Engineer: The target is a helix-turn-helix transcriptional regulator from a Chloroflexota bacterium.

Target sequence: MAGMSGRRRPLTARLEPHAVWERLNRLNMTQNELARLAGISSGYLSQLMTDRRRPGPETRRRLLEVLAAGFDDLFVLEAACEP

Starting minibinder: DELVERLAGLAEHARNYYPKLSGRDVERRARRSARFLVRKYGPRLSPADRRRAERDLQAAMEAVVRDGTATLTLRIGGRVLERRVVADLRALRQ

Structure prediction before any mutation:
């Protein structure tokens, strides 16, 4: 029986904008191109980059795929506690 | 040193990511980003050096947002490394 109780908390994932910018530079890609390739609007991506919104699982997956990155390269998990 | 130059270069873009926000919101976001960046790029720092670097990077980012310039100062292993940071206005137009 595994005692895993404390690991099931609801978490949100915050996009770290400086990490995104660094990868865009390495890939010679603009932020608008990232939005297009990830299938989201440029305005929505801007909201993610300024932490006005937090991305859901599909948007997170698409961003990781386009930027060829691991989760910990782009995101910080935070407990769901503040609006 | 490569760390101070990398972190200073990342701070140049702070205005792109914190536009038109209150000073309190800028402080909170700069703190979160500074923690992330120092942990990612300075994993060999001692806990004390890490905490100082986080505070100093946060302050530099806030100053870049507020003033357009800052000095990033890192104390690593008894050395003091400084780098001037000027906002990269090109990124503000993307």
């Amino acid at each position: 029986m595994a005692g895993m109780s404390g690991r099931r908390r609801p978490l949100t994932a915050r996009l770290e904008p400086h990490a995104v910018w660094e990868r865009l530079n390495r890939l010679n890609m603009t932020q608008n191109e990232l939005a297009r390739l990830a299938g989201i609007s440029s305005g929505y991506l801007s909201q993610l980059m300024t932490d006005r919104r937090r991305p859901g699982p599909e948007t997170r997956r698409r961003l990781l795929e386009v930027l060829a990155a691991g989760f910990d390269d782009l995101f910080v998990l935070e407990a769901a506690c503040e609006p | 040193d490569e760390l101070v130059e990398r972190l200073a270069g990342l701070a140049e873009h702070a205005r792109n990511y914190y536009p038109k926000l209150s000073g309190r919101d800028v402080e909170r976001r700069a703190r979160r980003s500074a923690r992330f960046l120092v942990r990612k790029y300075g994993p060999r720092l001692s806990p004390a050096d890490r905490r100082r670097a986080e505070r100093d990077l946060q302050a530099a980012m806030e100053a870049v947002v507020r003033d357009g310039t800052a000095t990033l100062t890192l104390r690593i292993g008894g050395r003091v490394l400084e780098r001037r940071v000027v906002a990269d206005l090109r990124a503000l137009r993307q």

Analyst: The structures and binding outcomes here all come from computation, not measurement.

Engineer: The first trial puts tyrosine in place of the binder's Leu10, in helix 1, which lies against target Trp21 and hydrogen-bonds through its backbone to target His18. Does the variant retain less affinity than the starting design?

Analyst: Yes, far less is predicted, and no reliable bound structure emerges. The rigid ring is probably too bulky here. The starting design remains our template, the design each trial builds on.

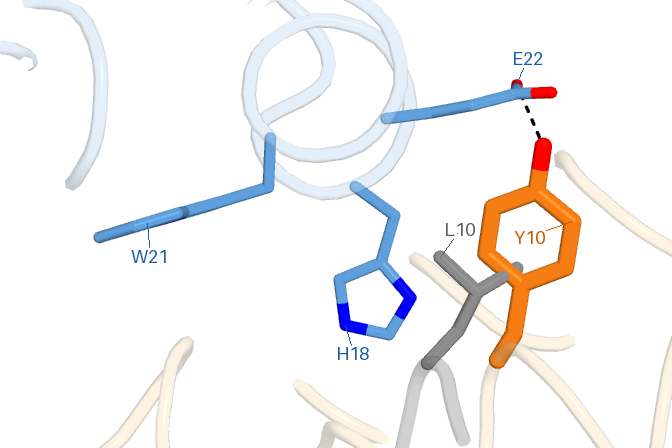
Tyrosine in place of binder Leu10 near target His18, Trp21 and Glu22, with the old side chain gray, the new one orange and the target blue. The close-ups each come from a single predicted structure, whose polar contacts are dashed; the text follows the consensus of the predictions, so the two can differ.

Engineer: Say we put asparagine in place of Phe36, in the binder's helix 2, which rests on target Glu16, Ala19 and Val76. Gain, loss or no real change?

Analyst: A large predicted loss, with the docking left uncertain. A small polar amide likely cannot cover this partly hydrophobic patch as the ring does.

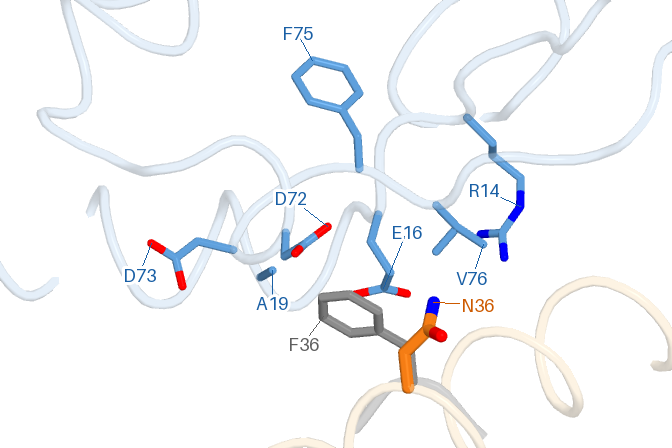
Asparagine in place of Phe36, overlaid on the earlier pose, with target Glu16, Ala19 and Val76.

Engineer: Next come arginine in place of His13, serine in place of Ala14 and glycine in place of Arg24. His13 leans on target Trp21, Ala14 grazes target His18, and Arg24 has no lasting contact. Do they strengthen, weaken or preserve binding?

Analyst: They strengthen it greatly, by this estimate, and all three enter the template. Arg13 still meets Trp21, Ser14 only brushes His18, Gly24 stays clear, and binder Leu10 now touches target Glu22. Arginine's flat, charged end may suit the tryptophan ring, but no edit can be credited separately.

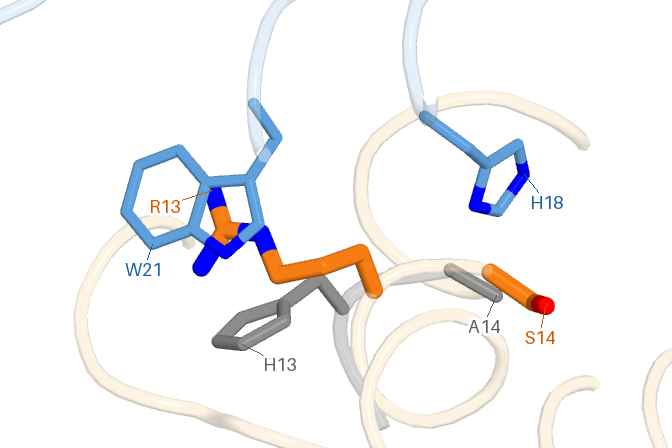
Arginine in place of His13 and serine in place of Ala14, with target His18 and Trp21.

Engineer: Binder Tyr41, in helix 2, presses against target Glu22 and hydrogen-bonds to it. Does isoleucine in place of Tyr41 reduce affinity?

Analyst: Yes, sharply, in the prediction. Ile41 makes no stable contact, presumably because it is shorter and has no hydroxyl to offer the carboxylate. Binder Arg6 gains a salt bridge to Glu22, which does not compensate.

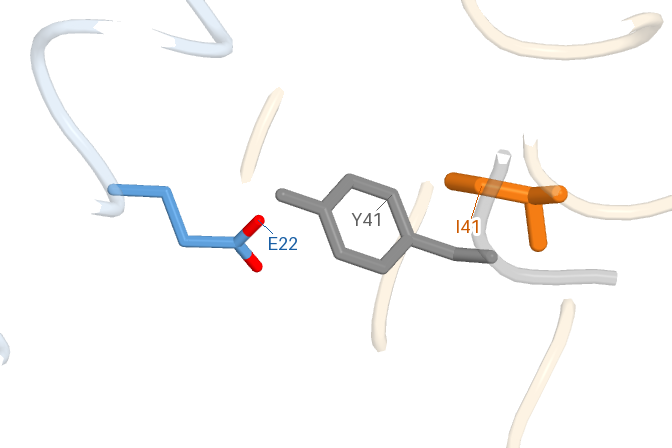
Isoleucine in place of Tyr41, with target Glu22.

Engineer: Leu10 now touches target Glu22 and keeps its backbone bond to His18. Is a variant with isoleucine in place of Leu10 worse at binding than the template?

Analyst: Yes, it is modelled as far worse. Ile10 rests on His18 but loses both earlier contacts. Elsewhere, binder Arg6 pairs with target Glu22, Ser14 bonds to His18 and Tyr17 meets Trp21. Branching next to the backbone may shift how helix 1 sits.

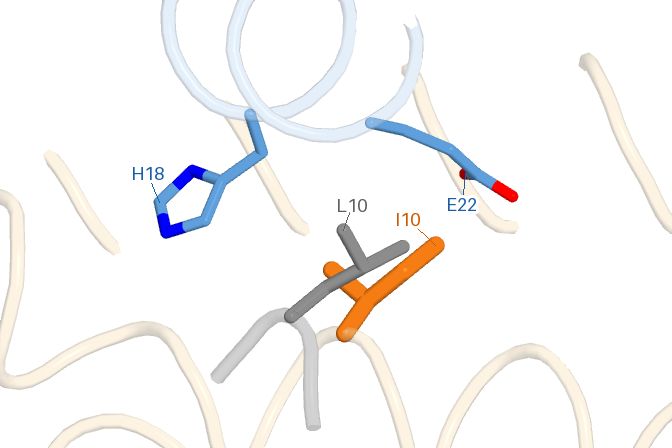
Isoleucine in place of Leu10, with target His18 and Glu22.

Engineer: Arg66, in the binder's helix 3, makes no regular contact with the target. Does glutamate in place of Arg66 loosen the binder's hold?

Analyst: No, the predicted hold becomes firmer, and Glu66 joins the template. It has no regular contact either, so the interface offers no explanation. Easing repulsion within this arginine-rich binder is one possibility.

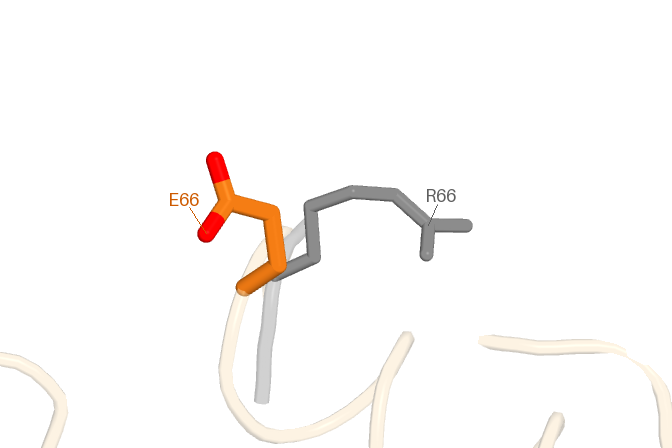
Glutamate in place of Arg66, with no target residue close enough to draw.

Engineer: Take phenylalanine in place of Tyr17 with arginine in place of Tyr41. Tyr17, in helix 1, covers target Pro17, His18 and Met49, while Tyr41 touches and bonds to Glu22. Does this variant retain less affinity?

Analyst: Yes, much less by prediction, and its placement is unreliable. Both hydroxyls go, along with the ring at 41. The earlier isoleucine makes position 41 a suspect, but Phe17 could contribute.

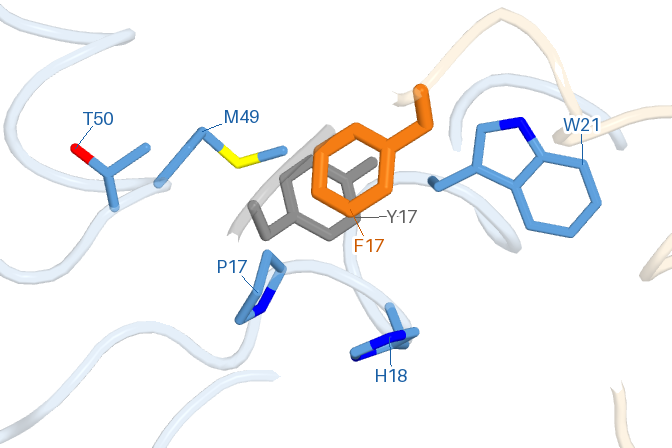
Phenylalanine in place of Tyr17, overlaid on the earlier pose, with target Pro17, His18, Trp21, Met49 and Thr50.

Engineer: Say we put histidine in place of Phe36, on the target's Glu16, Ala19 and Val76 patch, and phenylalanine in place of Met61, which reaches target His18 from helix 3. Gain, loss or no real change?

Analyst: A heavy predicted loss, without a trustworthy complex. Histidine may be too polar for the patch, or a rigid ring at 61 may crowd His18.

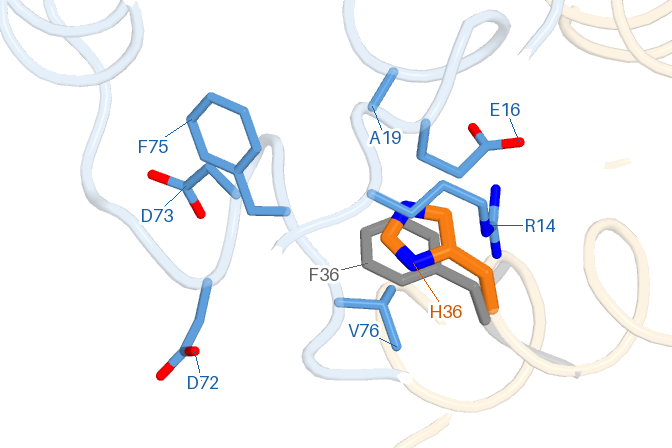
Histidine in place of Phe36, overlaid on the earlier pose, with target Glu16, Ala19 and Val76.

Engineer: Binder Tyr18, in a loop, lies against target His18, and Ser33, in helix 2, hydrogen-bonds to target Glu16. What is your estimate for alanine in place of Tyr18 with phenylalanine in place of Ser33?

Analyst: Binding weakens greatly, by this estimate, and no dependable pose appears. One edit removes a contacting ring and the other swaps a small hydrogen-bond donor for hydrophobic bulk. Either could be responsible.

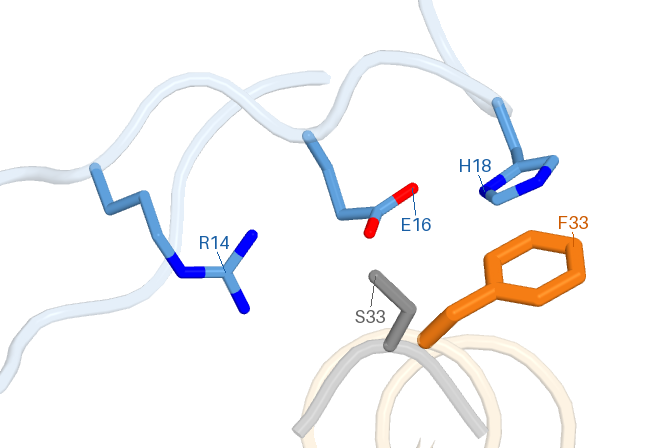
Phenylalanine in place of Ser33, with target Arg14, Glu16 and His18.

Engineer: Arg6, in the binder's helix 1, forms a salt bridge with target Glu22 near the like-charged target Arg26. Arg90, in helix 4, has no persistent contact. Does lysine in place of Arg6 with glutamine in place of Arg90 reduce affinity?

Analyst: Yes, the computed drop is large. Yet Lys6 keeps the bridge and presses on Glu22, still near Arg26, while Gln90 stays off the target. The contacts do not account for this.

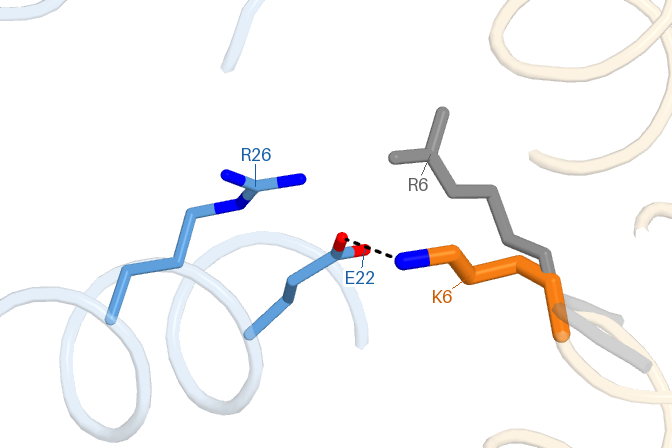
Lysine in place of Arg6, with target Glu22 and Arg26.

Engineer: Now methionine in place of Leu10, which touches target His18, Trp21 and Glu22, and arginine in place of Asp67, a helix 3 residue without lasting contacts. Is this variant worse?

Analyst: No, it is predicted to bind better, and both edits enter the template. Met10 makes a backbone hydrogen bond to His18 and rests on Glu22, while Arg67 stays clear. Binder Tyr41 stops packing against Glu22, and binder Asp25 nears the like-charged target Glu82. A flexible, unbranched chain may fit where tyrosine and isoleucine do not, though Arg67 could share the credit.

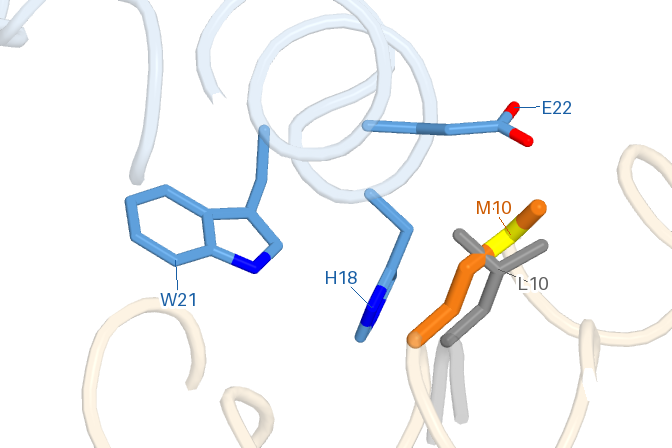
Methionine in place of Leu10, with target His18, Trp21 and Glu22.

Engineer: Val80, in the binder's second strand, does not regularly meet the target. Does arginine in place of Val80 loosen the hold?

Analyst: Yes, the modelled hold is reduced. Arg80 gains no contact, and binder Asp25 moves away from target Glu82, which should not hurt. Valine suits strands, so the cost may lie in the binder's fold.

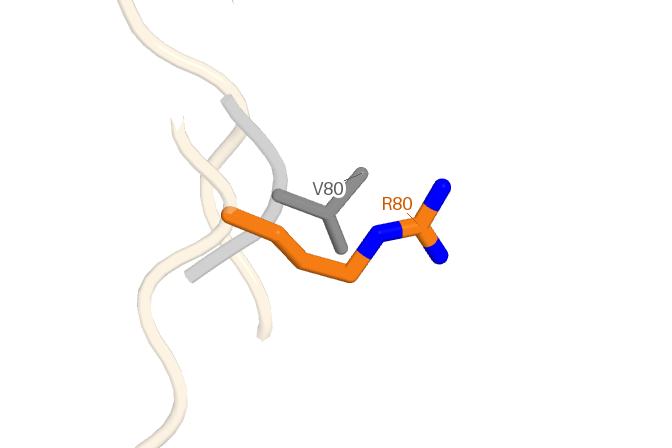
Arginine in place of Val80, with no target residue close enough to draw.

Engineer: Consider leucine in place of Arg6, the partner of target Glu22, with alanine in place of Gly42, a loop residue with no stable contact. Does the variant retain less affinity?

Analyst: Yes, less is predicted. Leu6 only skims Glu22 and Ala42 stays clear. Binder Met10 gains target Trp21, and Asp25 leaves Glu82. The lost salt bridge might matter, but this pair cannot show that.

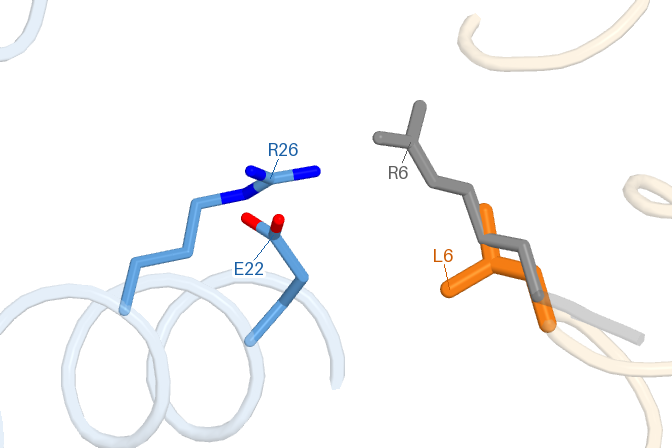
Leucine in place of Arg6, with target Glu22 and Arg26.

Engineer: Say we use only alanine in place of Gly42. Gain, loss or no real change?

Analyst: A large predicted loss. Ala42 makes no contact, binder Tyr41 regains its packing on target Glu22, and Asp25 again leaves Glu82. The turn after helix 2 may need glycine's backbone freedom. Since this edit fares worse alone, the previous loss cannot be pinned on Leu6.

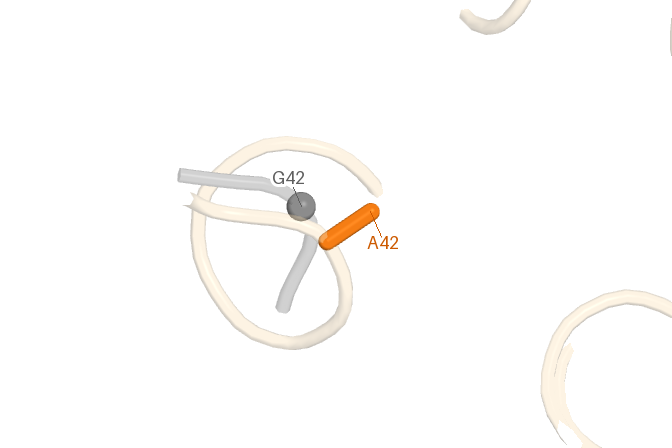
Alanine in place of Gly42, with no target residue close enough to draw.

Engineer: Binder Glu54, in helix 3, has no steady partner on the target. Does alanine in place of Glu54 strengthen, weaken or preserve binding?

Analyst: It weakens it, by this estimate. Ala54 has no partner either, and only the unfavorable approach of binder Asp25 to target Glu82 disappears. Glu54 perhaps helps balance the binder's positive charges.

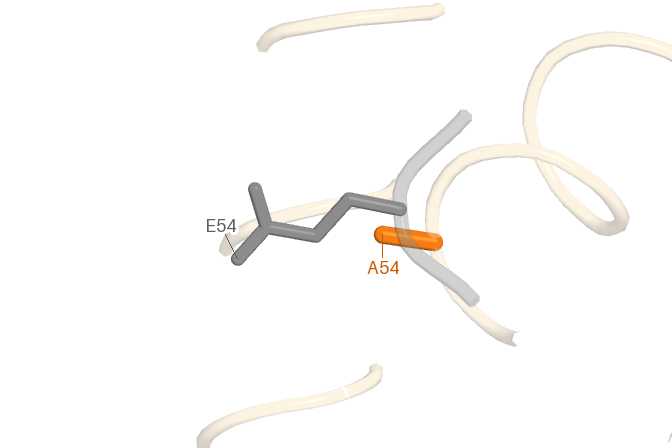
Alanine in place of Glu54, with no target residue close enough to draw.

Engineer: Try lysine in place of Arg13, serine in place of Phe36 and proline in place of Tyr41. The old residues meet target Trp21, the patch around Ala19, and Glu22, respectively. Does that reduce affinity?

Analyst: Yes, severely in the prediction, with no credible docking. Serine likely leaves the patch uncovered, and proline removes a hydrogen bond and may distort helix 2. Lysine's share is unknown.

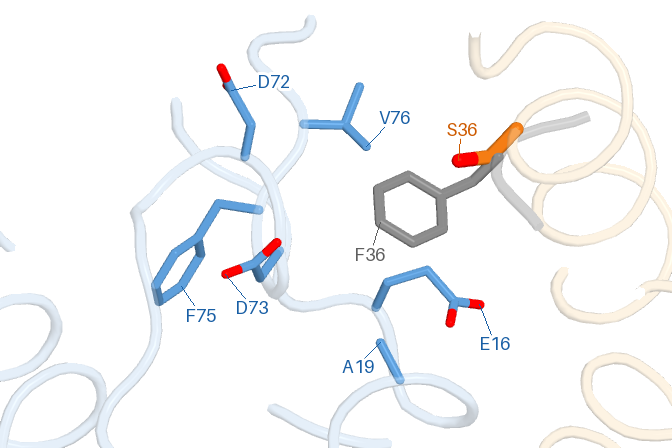
Serine in place of Phe36, overlaid on the earlier pose, with target Glu16, Ala19 and Val76.

Engineer: What about tyrosine in place of Phe36, on that same patch, with phenylalanine in place of Met61, beside target His18? Is that worse than the template?

Analyst: Yes, far worse as computed, and the pose is uncertain. The added hydroxyl may not fit, but Phe61 appears in both this and the His36 variant and could explain both losses.

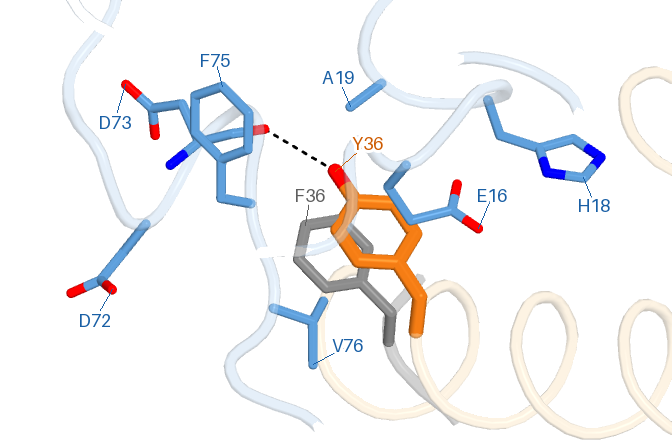
Tyrosine in place of Phe36, with target Glu16, His18, Ala19 and Val76.

Engineer: Take tyrosine in place of Arg6, histidine in place of Ser14 and isoleucine in place of Arg32. Arg6 pairs with target Glu22, and Ser14 brushes His18. Arg32, in helix 2, bridges target Asp51 and Glu78, while touching target Arg14 and lying near Arg54, both positive like itself. Does the hold loosen?

Analyst: Yes, the predicted hold is much reduced, and no convincing complex forms. Losing the salt bridges is a plausible cause, as is crowding by binder His14, but the edits cannot be separated.

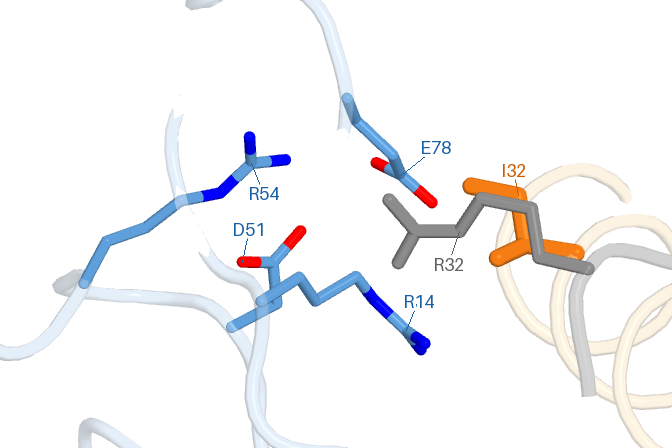
Isoleucine in place of Arg32, with target Arg14, Asp51, Arg54 and Glu78.

Engineer: Which design is best overall?

Analyst: The template carrying Met10, Arg13, Ser14, Gly24, Glu66 and Arg67. It is predicted to bind far better than the start, with a confidently modelled interface.

Its sequence: DELVERLAGMAERSRNYYPKLSGGDVERRARRSARFLVRKYGPRLSPADRRRAERDLQAAMEAVVERGTATLTLRIGGRVLERRVVADLRALRQ

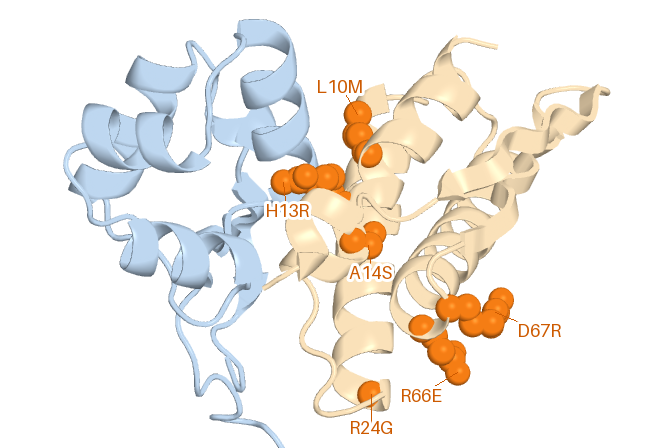
The final complex, with the target pale blue, the binder pale orange and side chains that differ from the start as orange spheres.

Engineer: What does this target want from a binder?

Analyst: The predictions favor a hydrophobic ring at binder position 36, phenylalanine, over target Glu16, Ala19 and Val76. They favor tyrosine at 41, bonding to target Glu22, and methionine or leucine at 10, beside target His18 and Glu22. Single edits support those three sites.

The other preferences rest on contacts and combined edits. Binder Tyr17, Tyr18, Leu37 and Met61 surround target His18, and Arg13 lies on target Trp21. Positive side chains meet the target's acids: Arg6 with Glu22, Arg32 with Asp51 and Glu78, and Lys40 with Asp73. Binder Ser33 bonds to target Glu16, and Arg29 to the backbone of target Thr50.

Away from the interface, the predictions favor keeping the binder's Gly42, Glu54, Glu66 and Val80. They argue against tyrosine or isoleucine at 10, small polar residues at 36, and giving up the tyrosine at 41.